Scientist: The target is signal recognition particle 19 kDa protein, from the TACK group.

Target sequence: MPKARYLRRSDRVVIFPVYIDSSKTRGEGRKVSKTKGIQSPRLSELAGACSALGYDFLVEESASHPREPTESTGVVRVLKKGRKAEMLERIAAQIKRSRSEKTEKVKDK

Starting nanobody, numbered sequentially along the chain: QVQLVESGGGLVQPGRSLRLSCAASGYLLSVPSEAWYRQAPGKQRELVASINSQGSTDYADSVKGRFTISRDNGKNTVYLQMNSLKPEDTAVYYCNVPIGEYWGQGTQVTVSS

Here is the predicted structure of the unmutated complex.
Amino acid sequence: MPKARYLRRSDRVVIFPVYIDSSKTRGEGRKVSKTKGIQSPRLSELAGACSALGYDFLVEESASHPREPTESTGVVRVLKKGRKAEMLERIAAQIKRSRSEKTEKVKDK
Amino acid sequence: QVQLVESGGGLVQPGRSLRLSCAASGYLLSVPSEAWYRQAPGKQRELVASINSQGSTDYADSVKGRFTISRDNGKNTVYLQMNSLKPEDTAVYYCNVPIGEYWGQGTQVTVSS
């Protein structure tokens, strides 16, 4: 039998880059502590982290978070695996690892 | 906005093959789970095949061994290779991205002498 299950709204999480952005305040949209976040995360870095962590995810480039009206940042929809807060922290930690492994400056991409 | 466009349907004789394509736009940088469904006239839509983000596949019993779902990550395209087609495979085929609840408009497959 096919394993493609019916998905409910609660089976998914929506993640904006600002949710893990340590350069933003909670009023601006950050949802993790600054120490567990990552500075100025890019949408491509969120996508890379979701891929590295084995998440089922979809990136929508045209979405904008309400607290960032002058910049289109996009959004990641992810199949929920555990608590949303833990997923956000894992994604931020993976971006930190990926930046360290590349030893690259932001300007390279 | 994510859009899914199916193609490759048509009229074919029993025993022949068709390859359906589902081209996605509005998302890049991701490899979501995707699925093919079909709906014959007067029947409920049924799952035919799925492929998850890790490349693992699953199939309805009625198509196992005959249909193969695959993905070309470089083109954001998912395929359904349909071999040994039977009249019972006649349906409108839809591609679907479950995580966003996105559906294509469908492509008609007709298997008839």

Colleague: Every structure and outcome here is computed, so a gain or loss reflects a prediction rather than a measurement.

Scientist: What does P32S+S53G do to the starting design?

Colleague: Computed binding goes down. The binder's P32, in CDR1, rests against target L58, and its S53, in CDR2, against target D56. The variant has no reliable placement. Both replacements add flexibility, which may loosen the loops. The start remains the running best.

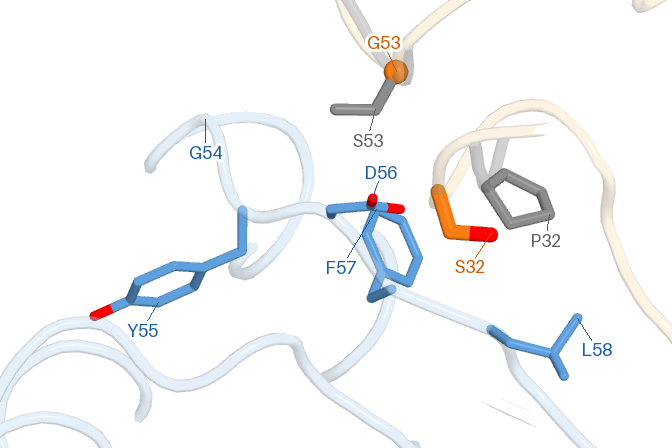
P32S+S53G overlaid on the earlier pose near target D56 and L58, with old side chains gray, new ones orange and target residues blue. In every panel, a dashed line is a polar contact in that particular model; the discussion ignores those that don't recur across predictions.

Scientist: And L29F+E101D?

Colleague: Computed binding goes up, making this the running best. In CDR1, F29 keeps leucine's contacts with target S44 and A47 and also reaches V59. In CDR3, the shorter D101 still touches target R12 but loses the salt bridge, while binder S53 leaves target D56. The ring's extra nonpolar contact may outweigh those losses, though neither replacement is tested alone.

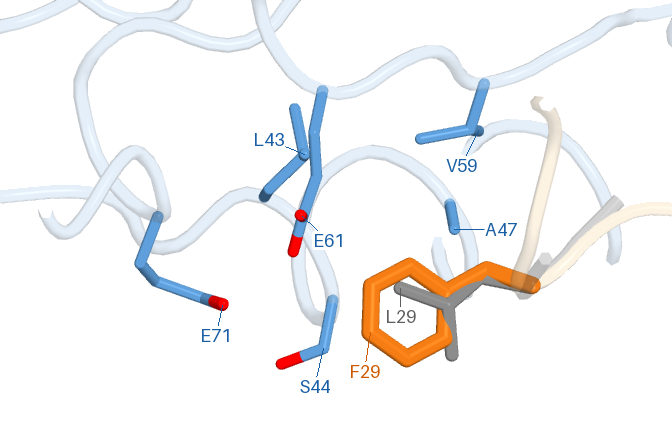
L29F beside target S44, A47 and V59.

Scientist: With those two carried forward, how does Y27S+N52L fare?

Colleague: Computed binding goes down sharply, and no dependable pose emerges. The binder's Y27, in CDR1, lies against target L58, whereas N52, in CDR2, only grazes target P2. Serine probably cannot cover that leucine as an aromatic ring does.

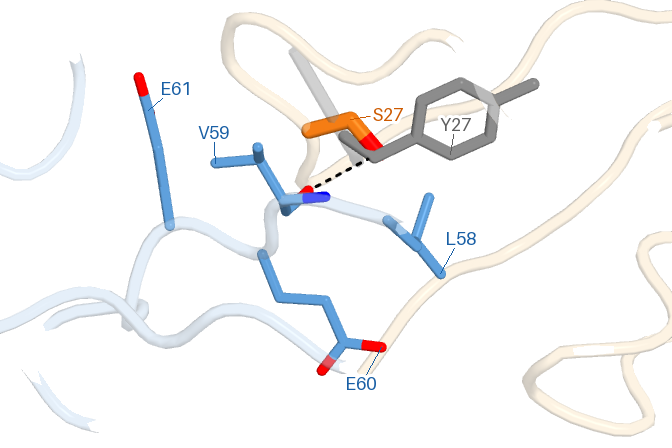
Y27S near target L58, V59 and E60.

Scientist: What about S30R+T57I?

Colleague: It sends computed binding far down. The binder's S30, in CDR1, sits against target F57 and L58 and hydrogen-bonds to the backbone of V59; its T57, in CDR2, just brushes target M1. Arginine may be too long for serine's niche, but the new placement is too uncertain to tell.

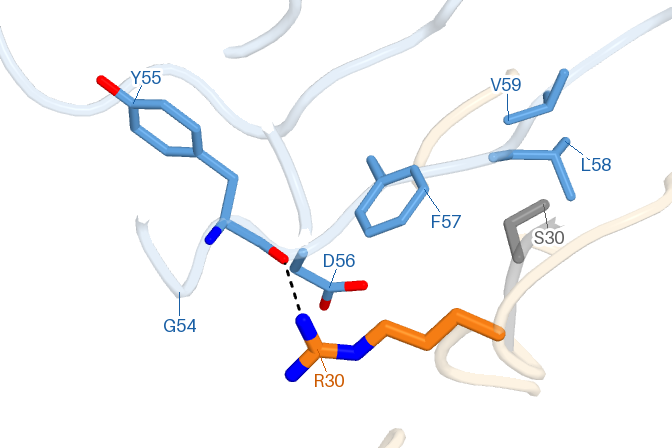
S30R near target F57, L58 and V59.

Scientist: And S30Y+D101S?

Colleague: Computed binding again goes down steeply, without a trustworthy pose. Tyrosine also puts bulk where a small serine meets the target backbone, and D101S removes the negative charge beside target R12. Crowding at position 30 would fit both designs that change it.

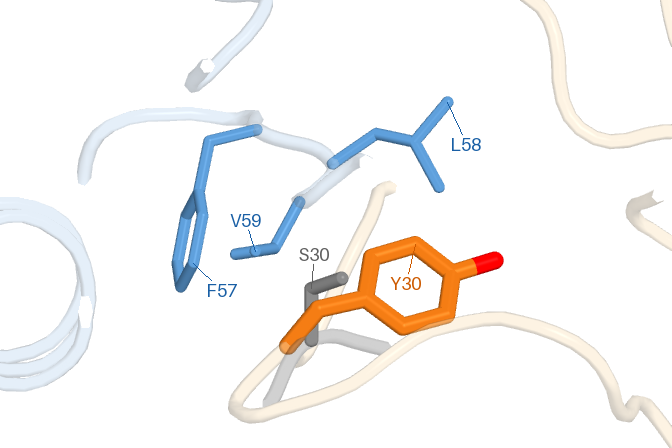
S30Y beside target F57, L58 and V59.

Scientist: How does T57M+Y102E compare?

Colleague: Computed binding goes a long way down, and the pose is unresolved. Binder T57 is peripheral, but Y102, in CDR3, contacts target L58 and E60 and hydrogen-bonds to E60 and R77. Glutamate removes the ring and could be repelled by E60.

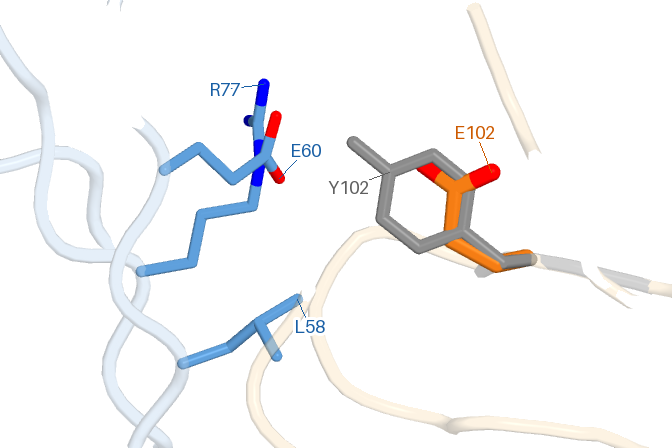
Y102E overlaid on the earlier pose, near target L58, E60 and R77.

Scientist: What happens with F29L+G100I?

Colleague: Computed binding goes down heavily, with no convincing placement. F29L restores the leucine that touched target S44 and A47 but not V59. The binder's G100, in CDR3, skims target R12 and R77. Since the start has a defined pose with leucine, suspicion falls on isoleucine, which could strain a loop shaped around glycine.

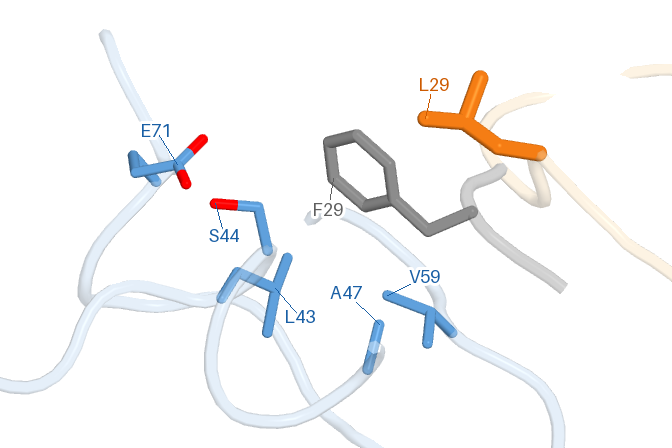
F29L overlaid on the earlier pose, near target S44, A47 and V59.

Scientist: And L28I+P32A, both in CDR1?

Colleague: Computed binding goes up substantially, and this becomes the running best. Like leucine, I28 makes a backbone-to-backbone hydrogen bond with target V59, but it also nestles against V59 and E61. A32 only skims target F57 and L58, where proline pressed on L58.

The pose shifts too. Binder V31 meets target F57, V97 meets L58, and I99 gains a backbone hydrogen bond to R12, while F29 leaves S44, A47 and V59. Branched isoleucine suits an extended backbone, and removing proline may let the loop settle along the target's strand. The credit belongs to the pair.

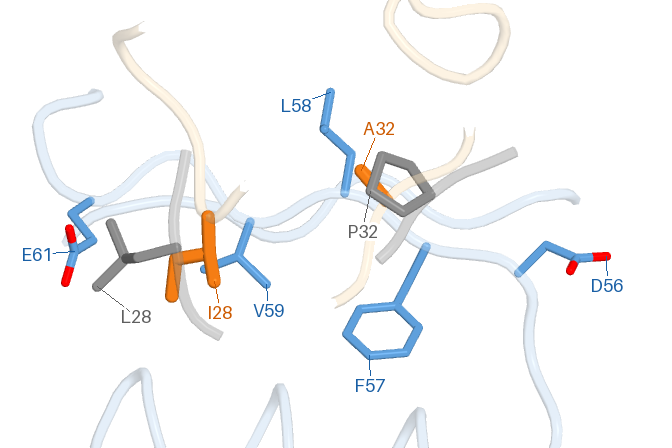
L28I+P32A along target F57, L58, V59 and E61.

Scientist: Building on that, what does I28Y+D58Y give?

Colleague: Computed binding goes down sharply, leaving the arrangement uncertain. Binder D58, in CDR2, has no consistent target contact to lose. Tyrosine at 28 may be too large for isoleucine's place against target V59 and E61.

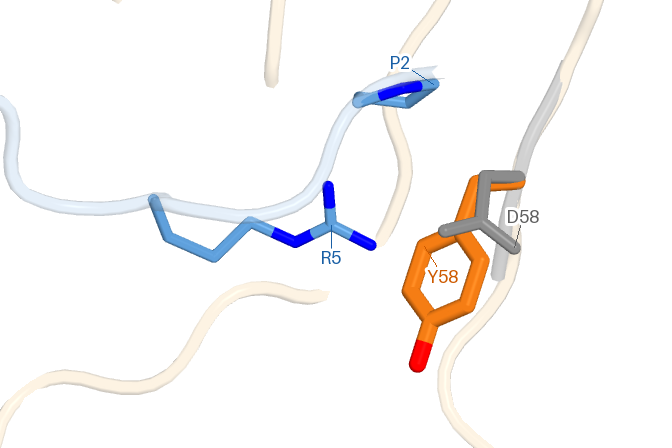
D58Y overlaid on the earlier pose, near target P2 and R5.

Scientist: What about S33N+I99L?

Colleague: Computed binding goes up, so both replacements join the running best. In CDR1, S33 has no lasting contact, whereas the longer N33 touches target M1 and hydrogen-bonds to D56. In CDR3, L99 keeps the backbone bond to target R12 and the contacts with D56, F57, L58 and L79, trading R77 for L7. Binder P98 also reaches target L7. The added polar bond and the nonpolar contacts could both help.

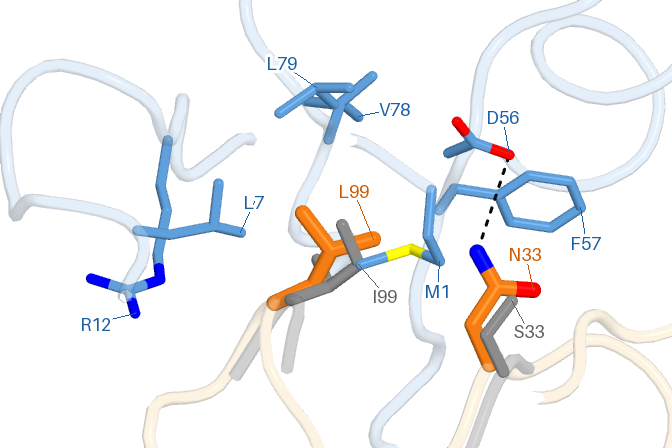
I99L+S33N among target M1, L7, R12, D56, F57 and L79.

Scientist: From there, how does I28A+P98I do?

Colleague: Computed binding goes far down. A28 retains the backbone bond and contact with target V59 but misses E61. In CDR3, P98 touches target M1 and L7 and bonds to R12 through its backbone; I98 keeps only M1. Binder L99 gains contact with R12, but L99 and Y102 both leave target L58, and D101 leaves R12. Proline may hold the loop in shape for its neighbours.

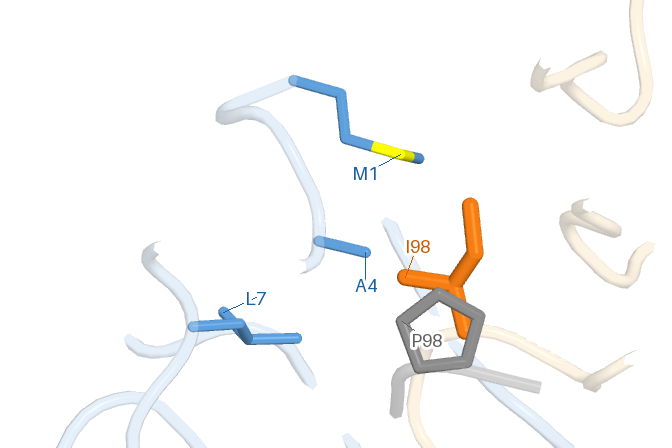
P98I near target M1, A4 and L7.

Scientist: And G26L+L99R?

Colleague: That takes computed binding steeply down, with no credible pose. Binder G26, in CDR1, is only in glancing contact with target E60, while L99 sits among target L7, F57, L58 and L79. Arginine would bring a charge into that largely nonpolar patch, which is probably costly even with D56 nearby.

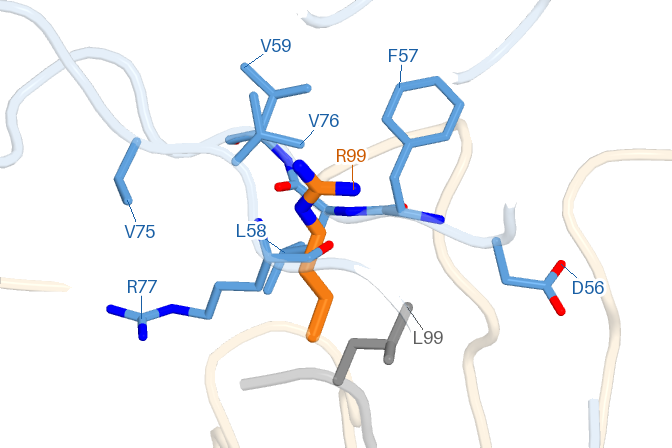
L99R overlaid on the earlier pose, near target D56, F57, L58 and R77.

Scientist: What is the result for I28T+V31E?

Colleague: Computed binding goes down heavily, and the binder cannot be placed reliably. Threonine keeps isoleucine's branching but offers target V59 less nonpolar surface. Glutamate puts a charge where valine meets target F57. Either could weaken CDR1's hold on the strand.

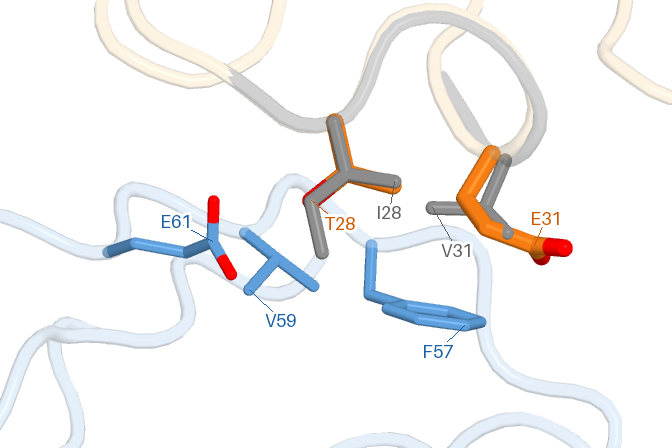
V31E+I28T overlaid on the earlier pose, near target F57, V59 and E61.

Scientist: How about I28M+A32G?

Colleague: Computed binding goes down by a wide margin, with the pose in doubt. Methionine is nonpolar but lacks isoleucine's compact shape against target V59 and E61. Alanine's contact with target F57 and L58 is faint, so glycine would more likely matter by loosening the backbone.

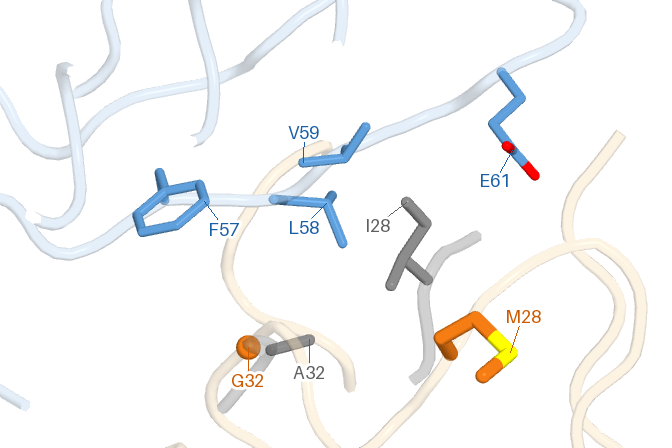
I28M+A32G overlaid on the earlier pose, near target F57, L58, V59 and E61.

Scientist: And Y27H+V31T?

Colleague: Computed binding goes far down, and no firm placement is predicted. Binder Y27 covers target L58, and V31 covers F57. The replacements have broadly similar shapes but are more polar, suggesting that shape alone is not enough here.

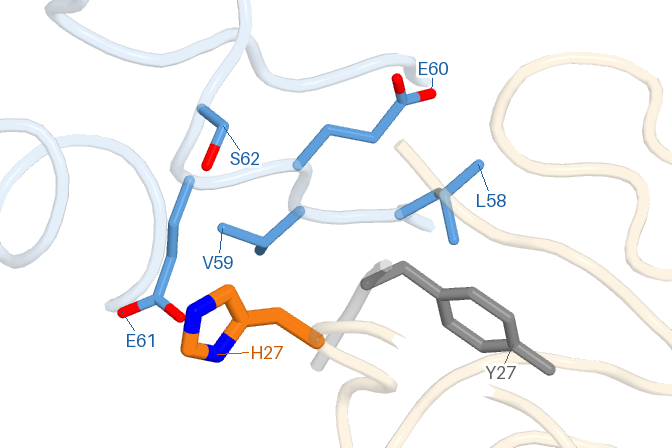
Y27H overlaid on the earlier pose, near target L58, V59 and E60.

Scientist: What does D58N+L99I do?

Colleague: Computed binding goes down. The binder's residue 58 stays marginal, brushing target M1 and P2 instead of K3. I99 keeps the backbone bond to target R12 and contacts with D56, F57 and L58, but exchanges L7 and L79 for R77. The salt bridge that binder D101 makes with R12 in the running best also disappears. This supports leucine at 99, although D58N may contribute.

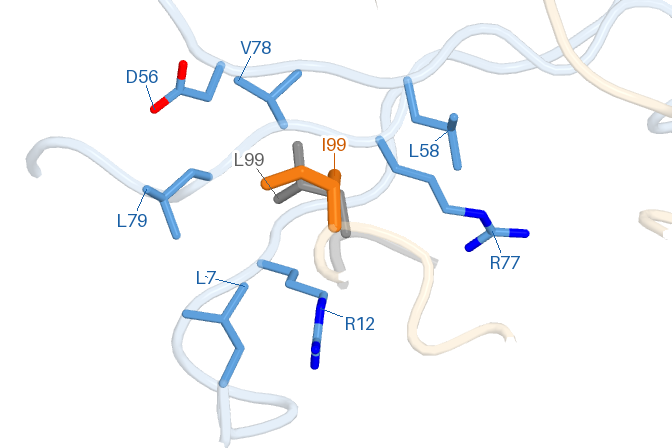
L99I among target L7, R12, L58, R77 and L79.

Scientist: And G26R+I28W?

Colleague: Computed binding goes down sharply, with no settled pose. Arginine could in principle pair with target E60, which glycine grazes, but it restricts the backbone. Tryptophan may be too bulky for isoleucine's spot beside target V59 and E61.

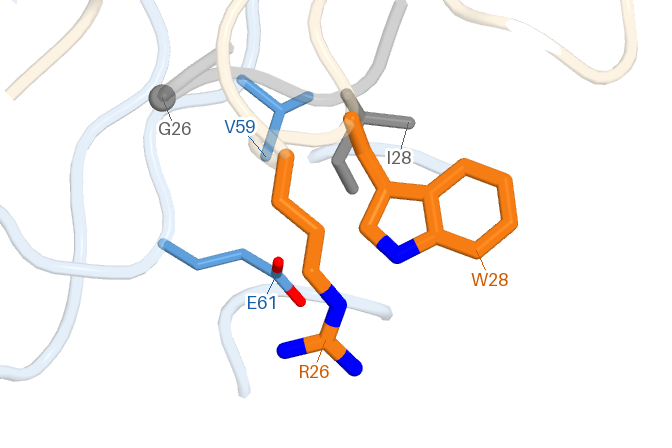
I28W+G26R overlaid on the earlier pose, near target V59 and E61.

Scientist: What about A32K+Y102E?

Colleague: Computed binding goes a long way down, and the placement is unreliable. Lysine puts a long, charged chain where alanine skims target F57 and L58. Y102E again removes the ring against target L58 and the hydrogen bond to E60. Both designs containing it drop greatly, though each has another replacement.

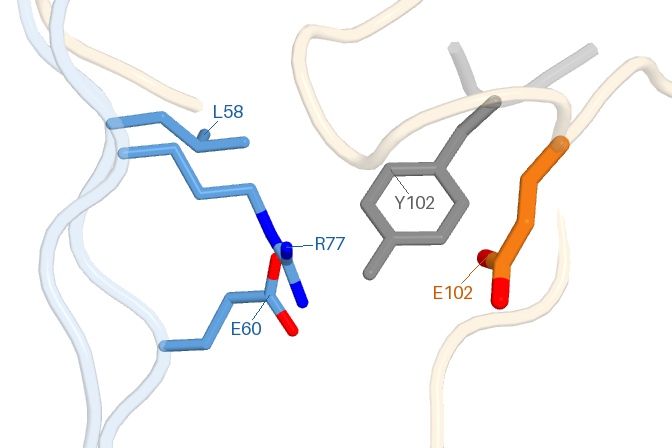
Y102E overlaid on the earlier pose, beside target L58, E60 and R77.

Scientist: Which design is best overall?

Colleague: The one carrying L28I+L29F+P32A+S33N+I99L+E101D. Its computed binding is far above the start's, and its interface is predicted with confidence.

Final sequence: QVQLVESGGGLVQPGRSLRLSCAASGYIFSVANEAWYRQAPGKQRELVASINSQGSTDYADSVKGRFTISRDNGKNTVYLQMNSLKPEDTAVYYCNVPLGDYWGQGTQVTVSS

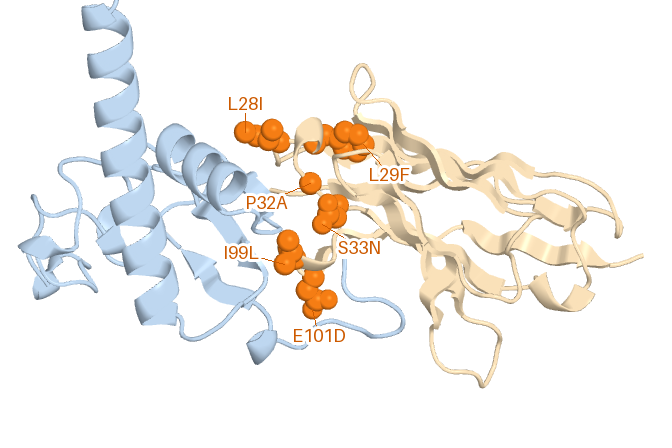
The final complex, with the target pale blue, the binder pale orange and side chains that differ from the start as orange spheres.

Scientist: So what does this target want from a binder?

Colleague: The predictions favor nonpolar cover over the target's F57, L58 and V59, with hydrogen bonds around it. In CDR1, that means aromatic Y27 on L58, V31 on F57, and compact, branched I28 against V59, pairing with its backbone. A small alanine at 32 accompanies the better pose, and N33 supplies a hydrogen bond to target D56.

In CDR3, they favor proline at 98 and leucine at 99, both touching target L7 and bonding to R12 through their backbones, with the leucine also reaching F57, L58 and L79. Acidic D101 pairs with target R12, V97 adds cover on L58, and Y102 spans L58 and E60. From the framework, Y37, R45 and W103 meet target Y6, and V2 meets E60.

The predictions disfavor bulk at binder positions 26, 30 and 100, more polar residues at 27 and 31, charge at 32, 99 or 102, and every replacement tried for I28 or P98. Because the replacements come in pairs, each of these preferences is an inference.